Target: a bacterial thioredoxin domain-containing protein.

Target sequence: MLKPNQTVPTLELPLTIDARFSLADQTPHTFTMLVFYRGKHCPICKKYLTEIGSKLGVITKRGINPFAISMDSPERAAVSHEEWETGDLPLAHSLTEDTAREWGLYISSGREGSEEPDVFSEPALFLIRPDGTLFFAQTQSAPFTRPSIDDLMDAVDFVVEKDYPARGNLT

Starting nanobody (VHH) binder, numbered sequentially along the chain: QVQLQESGGGLVQPGGSLRLSCAASGFTDSLNYYRWYRQAPGEEREFVAFIRELIGLKNYADSVKGRFTISRDNGKNTLYLQMNSLKPEDTAVYFCVAGDSKNKRSWGQGTQVTVSS

The predicted pose of the binder on its target:
Amino acid sequence: MLKPNQTVPTLELPLTIDARFSLADQTPHTFTMLVFYRGKHCPICKKYLTEIGSKLGVITKRGINPFAISMDSPERAAVSHEEWETGDLPLAHSLTEDTAREWGLYISSGREGSEEPDVFSEPALFLIRPDGTLFFAQTQSAPFTRPSIDDLMDAVDFVVEKDYPARGNLT
Amino acid sequence: QVQLQESGGGLVQPGGSLRLSCAASGFTDSLNYYRWYRQAPGEEREFVAFIRELIGLKNYADSVKGRFTISRDNGKNTLYLQMNSLKPEDTAVYFCVAGDSKNKRSWGQGTQVTVSS
């Protein structure tokens, strides 16, 4: 389990827009926000990423650099990019199982007779400071529910205003 | 429609510097990322640099890392490529490219950079 105030693992992944994401290269004013999602097969993920895409202005106004990440193949991620109304939200793909486990994600096997891939990660949201240390982590073992983006933005406003410390920091 | 016009190319000695500009006009509101490509005679186009400034995302080809810097001026709708420590192998026609959220790309006409003694 990743602990707040500790340095997070490295992460470098291709994007659907023929560019690369490198966490080490991120210099957000406030946080890099990583939104791990299940993949193209997940309609709840589509709804959530569509909401994030519609709120990119609200998110980036607060100095937050958002990225959505899945274990999907380039081809499956490209379909989501084309068909999901995620706007300017960058979609990273080809997350490996080893890297997903290093980040502490839950991993599921595909259900027989479904559109699920053989292996994929379950949802998570991380806020990472410019120095690469963890501020906020939420992981979950099931596809249901997601952090409210509006609640998260209100929380970031409070954190910035009060210089509020990361919680859950004891190892 | 988006129109892109590069400028700032020319002849420079090895070790010198140049700053390329790319002015964008037309329907620029839908643009969300920019690239520089280059093409030497008889060669295929080669990626040079990428920027998506809204989220601070920049990429560089390994051959130019540490020497070239991509940047943007939203107030002037202008993309820049600062090229330092130029080498003969940097000789090429340089193109700017702009893309929208659906990866639809617009290309400029190109500007020649020649690095020679």
């Amino acid at each position: 389990m990743l602990k707040p105030n500790q340095t997070v693992p490295t992460l470098e992944l291709p994007l659907t827009i023929d560019a690369r994401f490198s966490l080490a290269d991120q210099t957000p004013h406030t946080f890099t926000m990583l939104v791990f999602y299940r993949g193209k097969h997940c309609p709840i993920c589509k709804k959530y990423l569509t909401e994030i895409g519609s709120k990119l202005g609200v998110i980036t106004k607060r100095g937050i650099n958002p990225f959505a990440i899945s274990m999907d193949s380039p081809e499956r991620a490209a379909v989501s990019h084309e068909e999901w109304e995620t706007g300017d939200l960058p979609l990273a793909h080809s997350l490996t199982e080893d890297t997903a486990r290093e980040w502490g994600l839950y991993i599921s096997s595909g259900r027989e007779g479904s559109e699920e891939p053989d292996v994929f990660s379950e949802p998570a949201l991380f806020l990472i400071r410019p120095d690469g240390t963890l501020f906020f982590a939420q992981t979950q073992s099931a596809p249901f529910t997601r952090p409210s983006i509006d609640d998260l933005m209100d929380a970031v406003d409070f954190v910035v205003e009060k210089d509020y410390p990361a919680r859950g920091n004891l190892t | 429609q988006v129109q892109l016009q590069e400028s700032g190319g020319g002849l420079v000695q090895p070790g010198g510097s140049l700053r390329l500009s790319c002015a964008a006009s037309g329907f620029t509101d839908s643009l969300n990322y920019y690239r520089w490509y280059r093409q030497a005679p008889g060669e295929e186009r080669e990626f040079v640099a990428f920027i998506r400034e809204l989220i601070g995302l920049k990429n560089y080809a390994d051959s130019v890392k540490g020497r070239f810097t991509i940047s943007r001026d939203n107030g002037k709708n202008t993309l820049y490529l600062q090229m330092n420590s130029l080498k003969p192998e940097d000789t090429a026609v340089y193109f700017c490219v702009a893309g929208d959220s659906k990866n639809k790309r617009s290309w400029g006409q190109g500007t020649q950079v020649t690095v020679s003694s």

All structures and effects on binding described here are computed predictions, not laboratory measurements.

## Design 1: F50→Y/R52→F

The F50→Y/R52→F variant's predicted affinity for the target decreases relative to the starting binder. In the starting CDR2, F50 rests against target I17 and A19, while R52 lies against target D88 and hydrogen-bonds to its backbone. The substitutions add a hydroxyl at a nonpolar contact and remove a hydrogen-bond donor. Either could be costly, but the variant has no reliable pose from which to judge. The starting binder remains the template, the best design so far and the basis for the next.

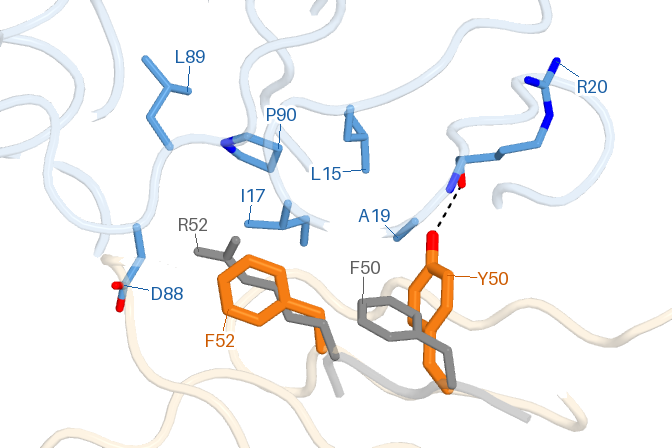
F50→Y/R52→F near target I17, A19, D88 and P90, with old side chains in gray, new ones in orange and target residues in blue. In every panel, a dashed line is a polar contact in that particular model; the text goes by what most predictions agree on, which may be fewer bonds.

## Design 2: N59→E

In predicted binding, the N59→E variant is impaired. Binder N59, in CDR2, lies along target R20 and hydrogen-bonds to its backbone. Glutamate might seem a natural partner for arginine, yet the variant cannot be placed on the target with confidence. The site may favor a short, neutral amide over a complementary charge. The template keeps N59.

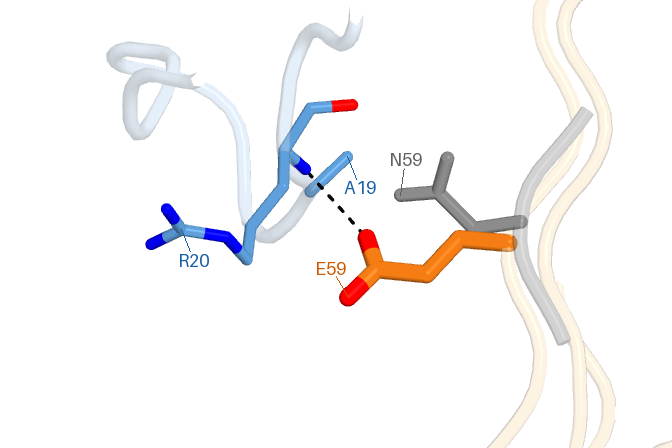
N59→E beside target A19 and R20.

## Design 3: R35→K/L57→F

There is reason to expect that R35→K/L57→F weakens binding. Binder R35, in CDR1, hydrogen-bonds to the backbone of target I17 and D18, whereas binder L57, in CDR2, only grazes target L15, R20, F21, Q26 and F67. Lysine keeps the charge but lacks arginine's broad array of donors, and phenylalanine adds bulk. No dependable complex emerges and neither effect is isolated. Both substitutions are dropped.

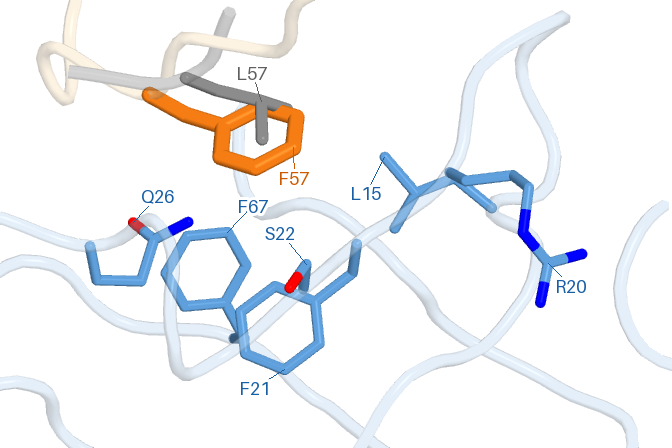
L57→F near target L15, R20, F21, Q26 and F67.

## Design 4: I55→V

In the predictions, I55→V appears to boost binding. This CDR2 residue keeps its backbone hydrogen bond to target N65 and its packing against target F67 and P90, though it no longer packs against N65. Nearby, binder R52 gains a salt bridge to target D88, and binder L54 meets target L56 and D88. Binder R35 loses its bond to the target I17 backbone. Valine is still branched and hydrophobic but one carbon smaller, which may let the loop settle more closely. This design becomes the template.

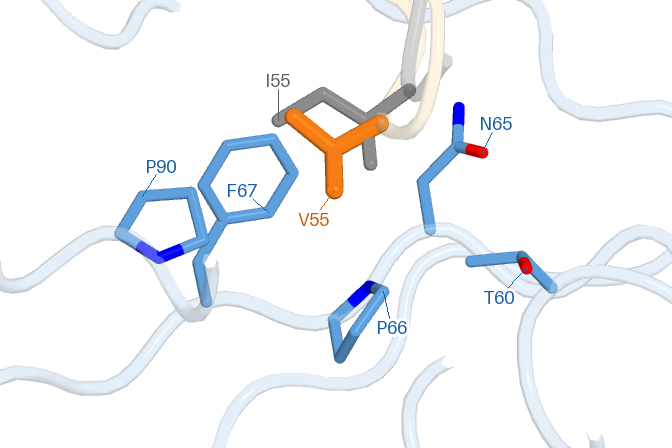
I55→V among target T60, N65, F67 and P90.

## Design 5: G56→N/N103→D

The modelled affinity of the G56→N/N103→D variant increases. Binder G56, in CDR2, scarcely reaches target Q26 and N65. Its replacement hydrogen-bonds through its own backbone to target Q26 and engages both the backbone and side chain of target T27. The binder's V55 backbone also bonds to target Q26, while binder R52 trades its salt bridge and packing with target D88 for contact with P90. In CDR3, D103 touches target I17 as N103 did.

The new polar network around binder N56 is a plausible source of the gain, although neither substitution is tested alone. Both enter the template.

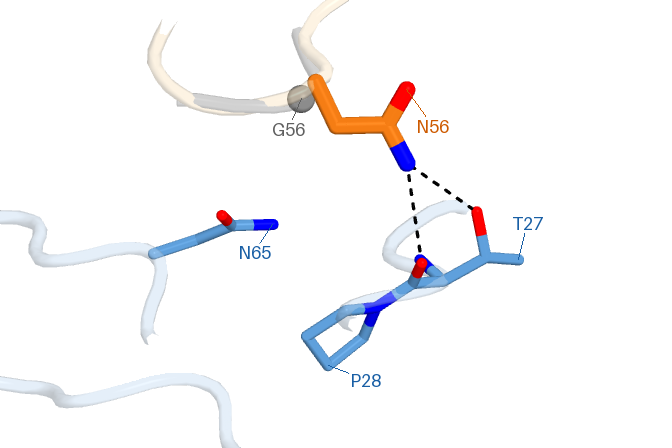
G56→N beside target T27, P28 and N65.

## Design 6: N32→S/Y33→H

In computed binding, the N32→S/Y33→H variant is improved. In CDR1, S32 rests against target D88, where N32 formed a hydrogen bond, and H33 preserves the ring contact that Y33 made with target I17. Binder R35 regains its bond to the target I17 backbone. Smaller side chains may help CDR1 approach this surface, but their separate contributions are unknown. Both are carried forward in the template.

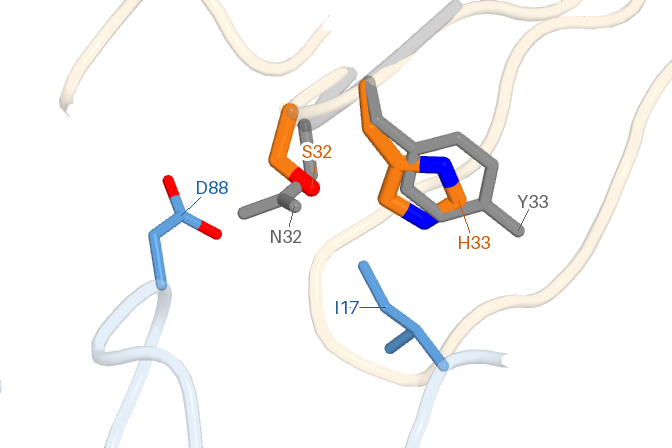
N32→S/Y33→H with target I17 and D88.

## Design 7: F50→Y/N59→E

F50→Y/N59→E is expected to make binding much weaker. Binder Y50 still contacts target I17 and A19, and binder E59 still bonds to the target R20 backbone, but it no longer packs against that residue. Elsewhere, binder R35 loses its bond to target I17, and binder V55 loses its bond to target Q26 and its packing with N65. Binder S32 gains a bond to target D88.

These scattered losses suggest a poorer overall fit. N59→E is already unfavorable alone in design 2, so the role of F50→Y remains uncertain. The template is retained.

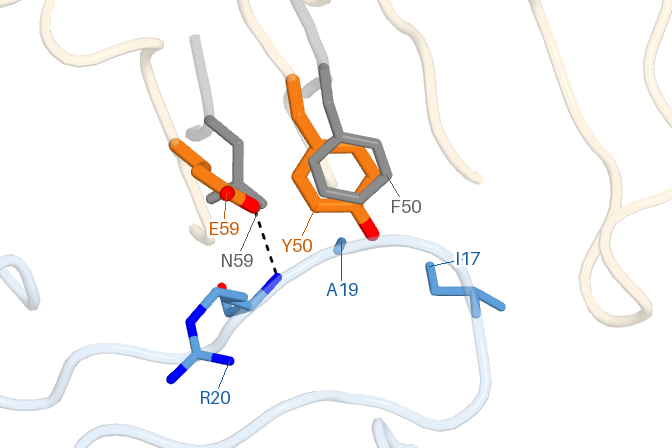
F50→Y/N59→E with target I17, A19 and R20.

## Design 8: V55→G/D103→T

According to the modelling, V55→G/D103→T appears to compromise binding severely. Template V55 sits against target N65, F67 and P90, with its backbone bonded to target Q26 and N65, while binder D103 touches target I17. Glycine removes the hydrophobic side chain and may loosen the loop that presents those bonds. With no credible pose, this remains an inference, and the branched threonine could also contribute. Neither substitution is kept.

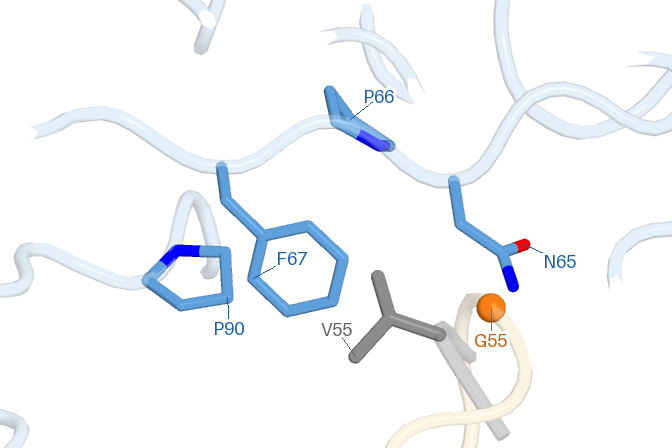
V55→G near target N65, P66, F67 and P90.

## Design 9: D29→E

The D29→E variant's predicted affinity is essentially maintained. Neither residue at this CDR1 position makes a persistent contact with the target, so lengthening the side chain while keeping its charge probably matters little. The template keeps D29.

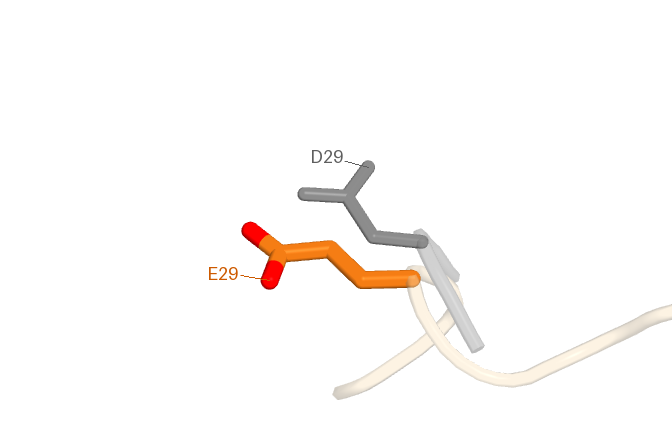
D29→E, with no target residue close enough to be drawn.

## Design 10: N59→I

In modelled binding, the N59→I variant is greatly impaired. Isoleucine cannot form a side-chain hydrogen bond, and it leaves target R20 for L15 as the pose shifts. Binder L57 now meets target F67, and binder K65 forms a salt bridge with target D25. However, binder H33, F50 and M-free position 52 lose their packing against target I17, A19 and P90, respectively. The asparagine thus seems to help hold the binder in register, and it stays in the template.

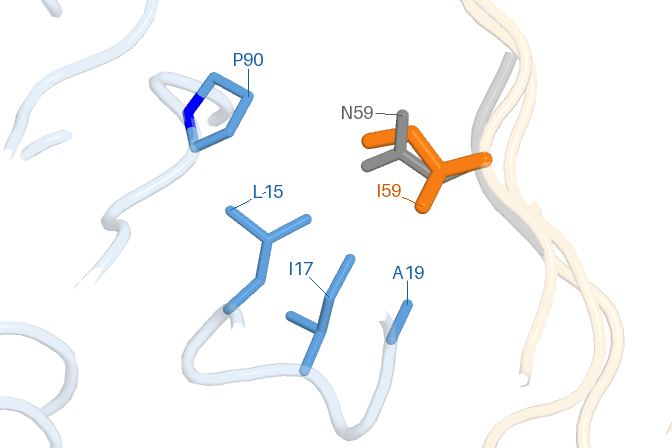
N59→I near target L15, I17, A19 and P90, with the old binder laid onto the new pose.

## Design 11: R35→G/D103→S

There is reason to expect far weaker binding with R35→G/D103→S. Glycine removes the side chain that bonds to the backbone of target I17 and D18, and serine offers less surface than aspartate to target I17. The variant's position on the target is unresolved. Together with design 3, this suggests a need for arginine at binder position 35, although it is never replaced alone. The template stands.

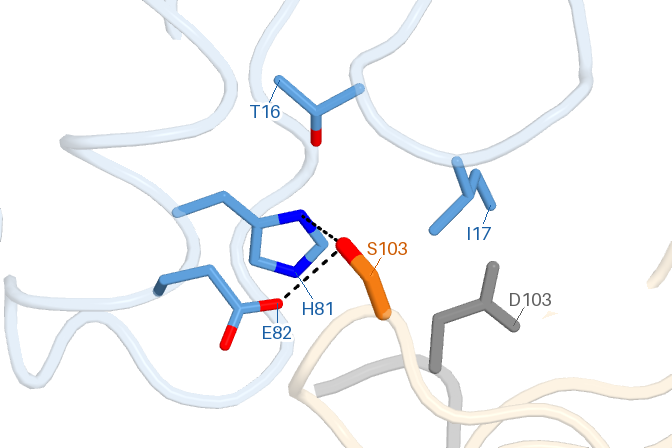
D103→S near target T16, I17, H81 and E82.

## Design 12: S32→D/N59→D

In the predictions, S32→D/N59→D appears to compromise binding heavily. Template S32 touches target D88, where another carboxylate could be repelled. At binder position 59, aspartate keeps asparagine's size but replaces the neutral amide that meets target R20 with a charged group. Either change might explain the loss, but no trustworthy pose is available to distinguish them. Both are discarded.

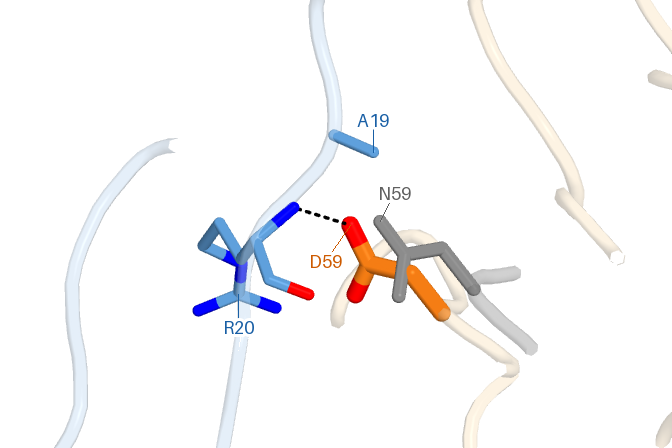
N59→D beside target A19 and R20.

## Design 13: R52→Y/V55→I

The computed affinity of the R52→Y/V55→I variant is about the same as the template's. Binder Y52 covers target I17, D88 and P90 as arginine did, and adds a hydrogen bond to the D88 backbone. Binder I55 keeps its packing with target N65 and F67, but loses P90 and its backbone bonds to Q26 and N65. Binder N56 also loses its bond to target Q26, and binder S101 its contact with target D88. Given design 4, tyrosine may be offsetting a cost of isoleucine. The template does not change.

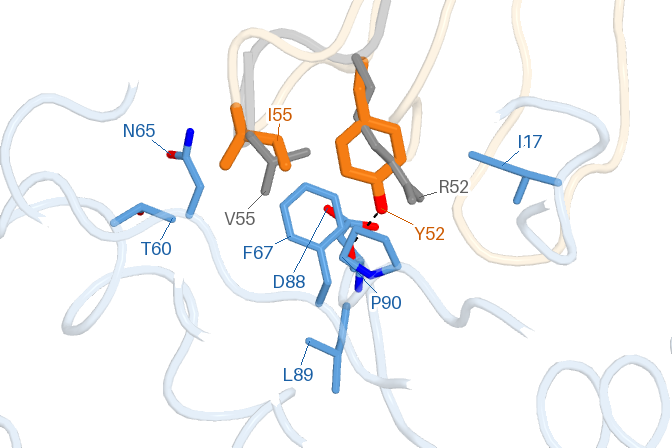
R52→Y/V55→I among target I17, N65, F67, D88 and P90.

## Design 14: D29→E/R52→N

In predicted binding, the D29→E/R52→N variant is effectively unchanged. Binder E29 again has no lasting target contact, and N52 replaces arginine's broad packing with a hydrogen bond to target D88. Binder S32 and H33 also bond to that aspartate. Binder V55 gains contact with target L56 but loses its backbone bonds to target Q26 and N65, and binder L54 leaves target T60. The gains and losses may roughly cancel, and neither substitution is adopted.

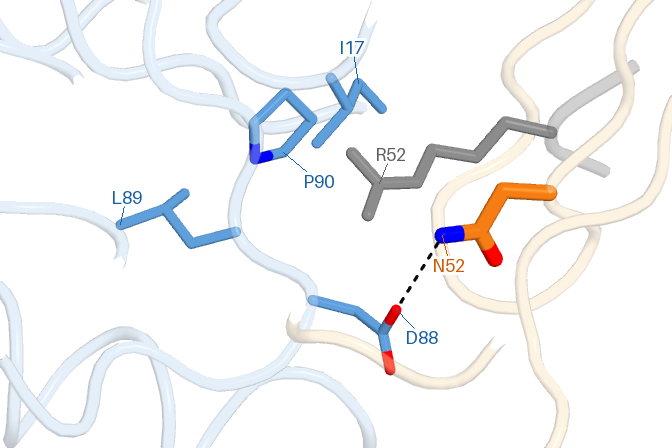
R52→N near target I17, D88, L89 and P90.

## Design 15: V55→I/N59→L

V55→I/N59→L is expected to weaken binding sharply. Binder L59 only brushes target A19 and R20, without asparagine's hydrogen bond. Binder I55 lies against target T60, P66 and P90 and lacks valine's backbone bonds. Although binder S32 and L54 gain contacts, binder H33, F50 and R52 lose the same packing as in design 10. That resemblance points to the loss of N59, though I55 may contribute. The template is retained.

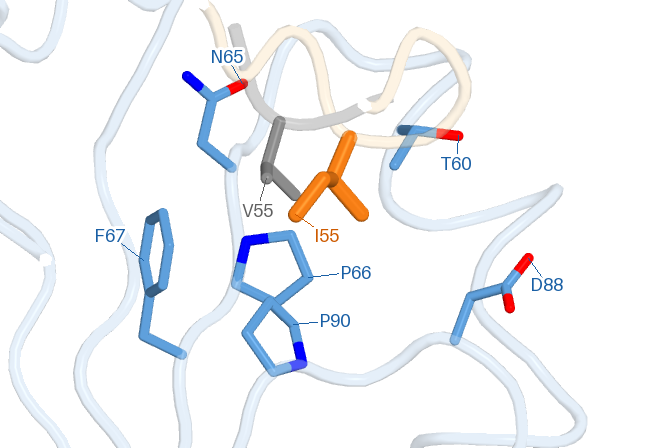
V55→I among target T60, N65, P66, F67 and P90.

## Design 16: L57→I

According to the modelling, L57→I appears to be neutral. Where leucine skims target L15, R20, F21 and Q26, isoleucine settles against target F67, and binder N56 gains a hydrogen bond to target N65. The contacts do not explain why these additions bring no clear benefit. The template keeps L57.

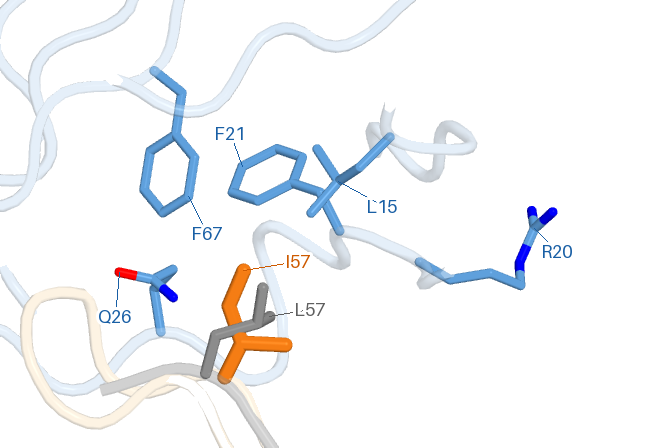
L57→I near target L15, R20, F21, Q26 and F67.

## Design 17: R52→M/G99→A

The R52→M/G99→A variant's predicted affinity increases. Binder M52 keeps the packing against target D88 and P90 while giving up I17, and binder S32 gains a hydrogen bond to target D88. Template R52 no longer forms a salt bridge, so a flexible, uncharged side chain may serve at least as well. In CDR3, A99 makes no stable target contact, like the glycine before it, but it could stiffen the loop. Neither can be credited alone, and both enter the template.

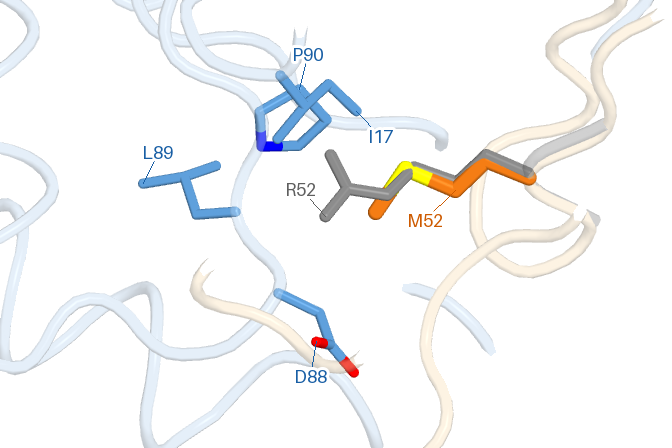
R52→M near target I17, D88, L89 and P90.

## Final design

Design 17 is the best overall and is predicted to bind far better than the starting nanobody. It carries N32→S/Y33→H/R52→M/I55→V/G56→N/G99→A/N103→D, and its interface is modelled with confidence.

Final sequence: QVQLQESGGGLVQPGGSLRLSCAASGFTDSLSHYRWYRQAPGEEREFVAFIMELVNLKNYADSVKGRFTISRDNGKNTLYLQMNSLKPEDTAVYFCVAADSKDKRSWGQGTQVTVSS

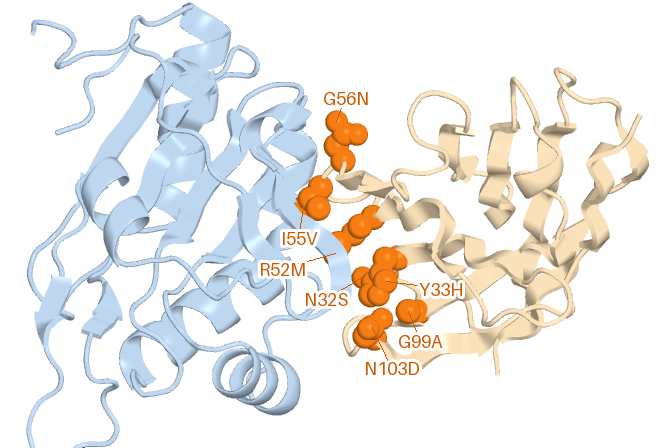
The final complex, with the target in pale blue, the binder in pale orange and side chains that differ from the start as orange spheres.

## What the target wants from a binder

Along target residues I17 to R20, the predictions favor hydrogen bonds to the backbone, flanked by ring packing. Binder R35 and N59 supply the bonds, binder H33 and F50 cover target I17, and binder R105 forms a salt bridge with target D18. In CDR3, D103 also touches target I17, while S101 and K102 hydrogen-bond to the target around H81.

At target F67 and P90, the predictions favor a small, branched hydrophobic residue at binder position 55, with valine preferred to isoleucine. Beside it, binder L54 packs against target L56 and T60, and the amide of binder N56 suits target T27. Near target D88, the best design has a small, neutral hydrogen-bonding residue at binder position 32 and methionine at 52, where a positive charge seems dispensable. Binder positions 29 and 57 tolerate conservative changes.

The clearest change to avoid is replacing binder N59, since every acidic or aliphatic replacement tried accompanies weaker predicted binding. On the less direct evidence of paired substitutions, the predictions also disfavor replacing binder R35 or introducing glycine at 55, tyrosine at 50 or aspartate at 32.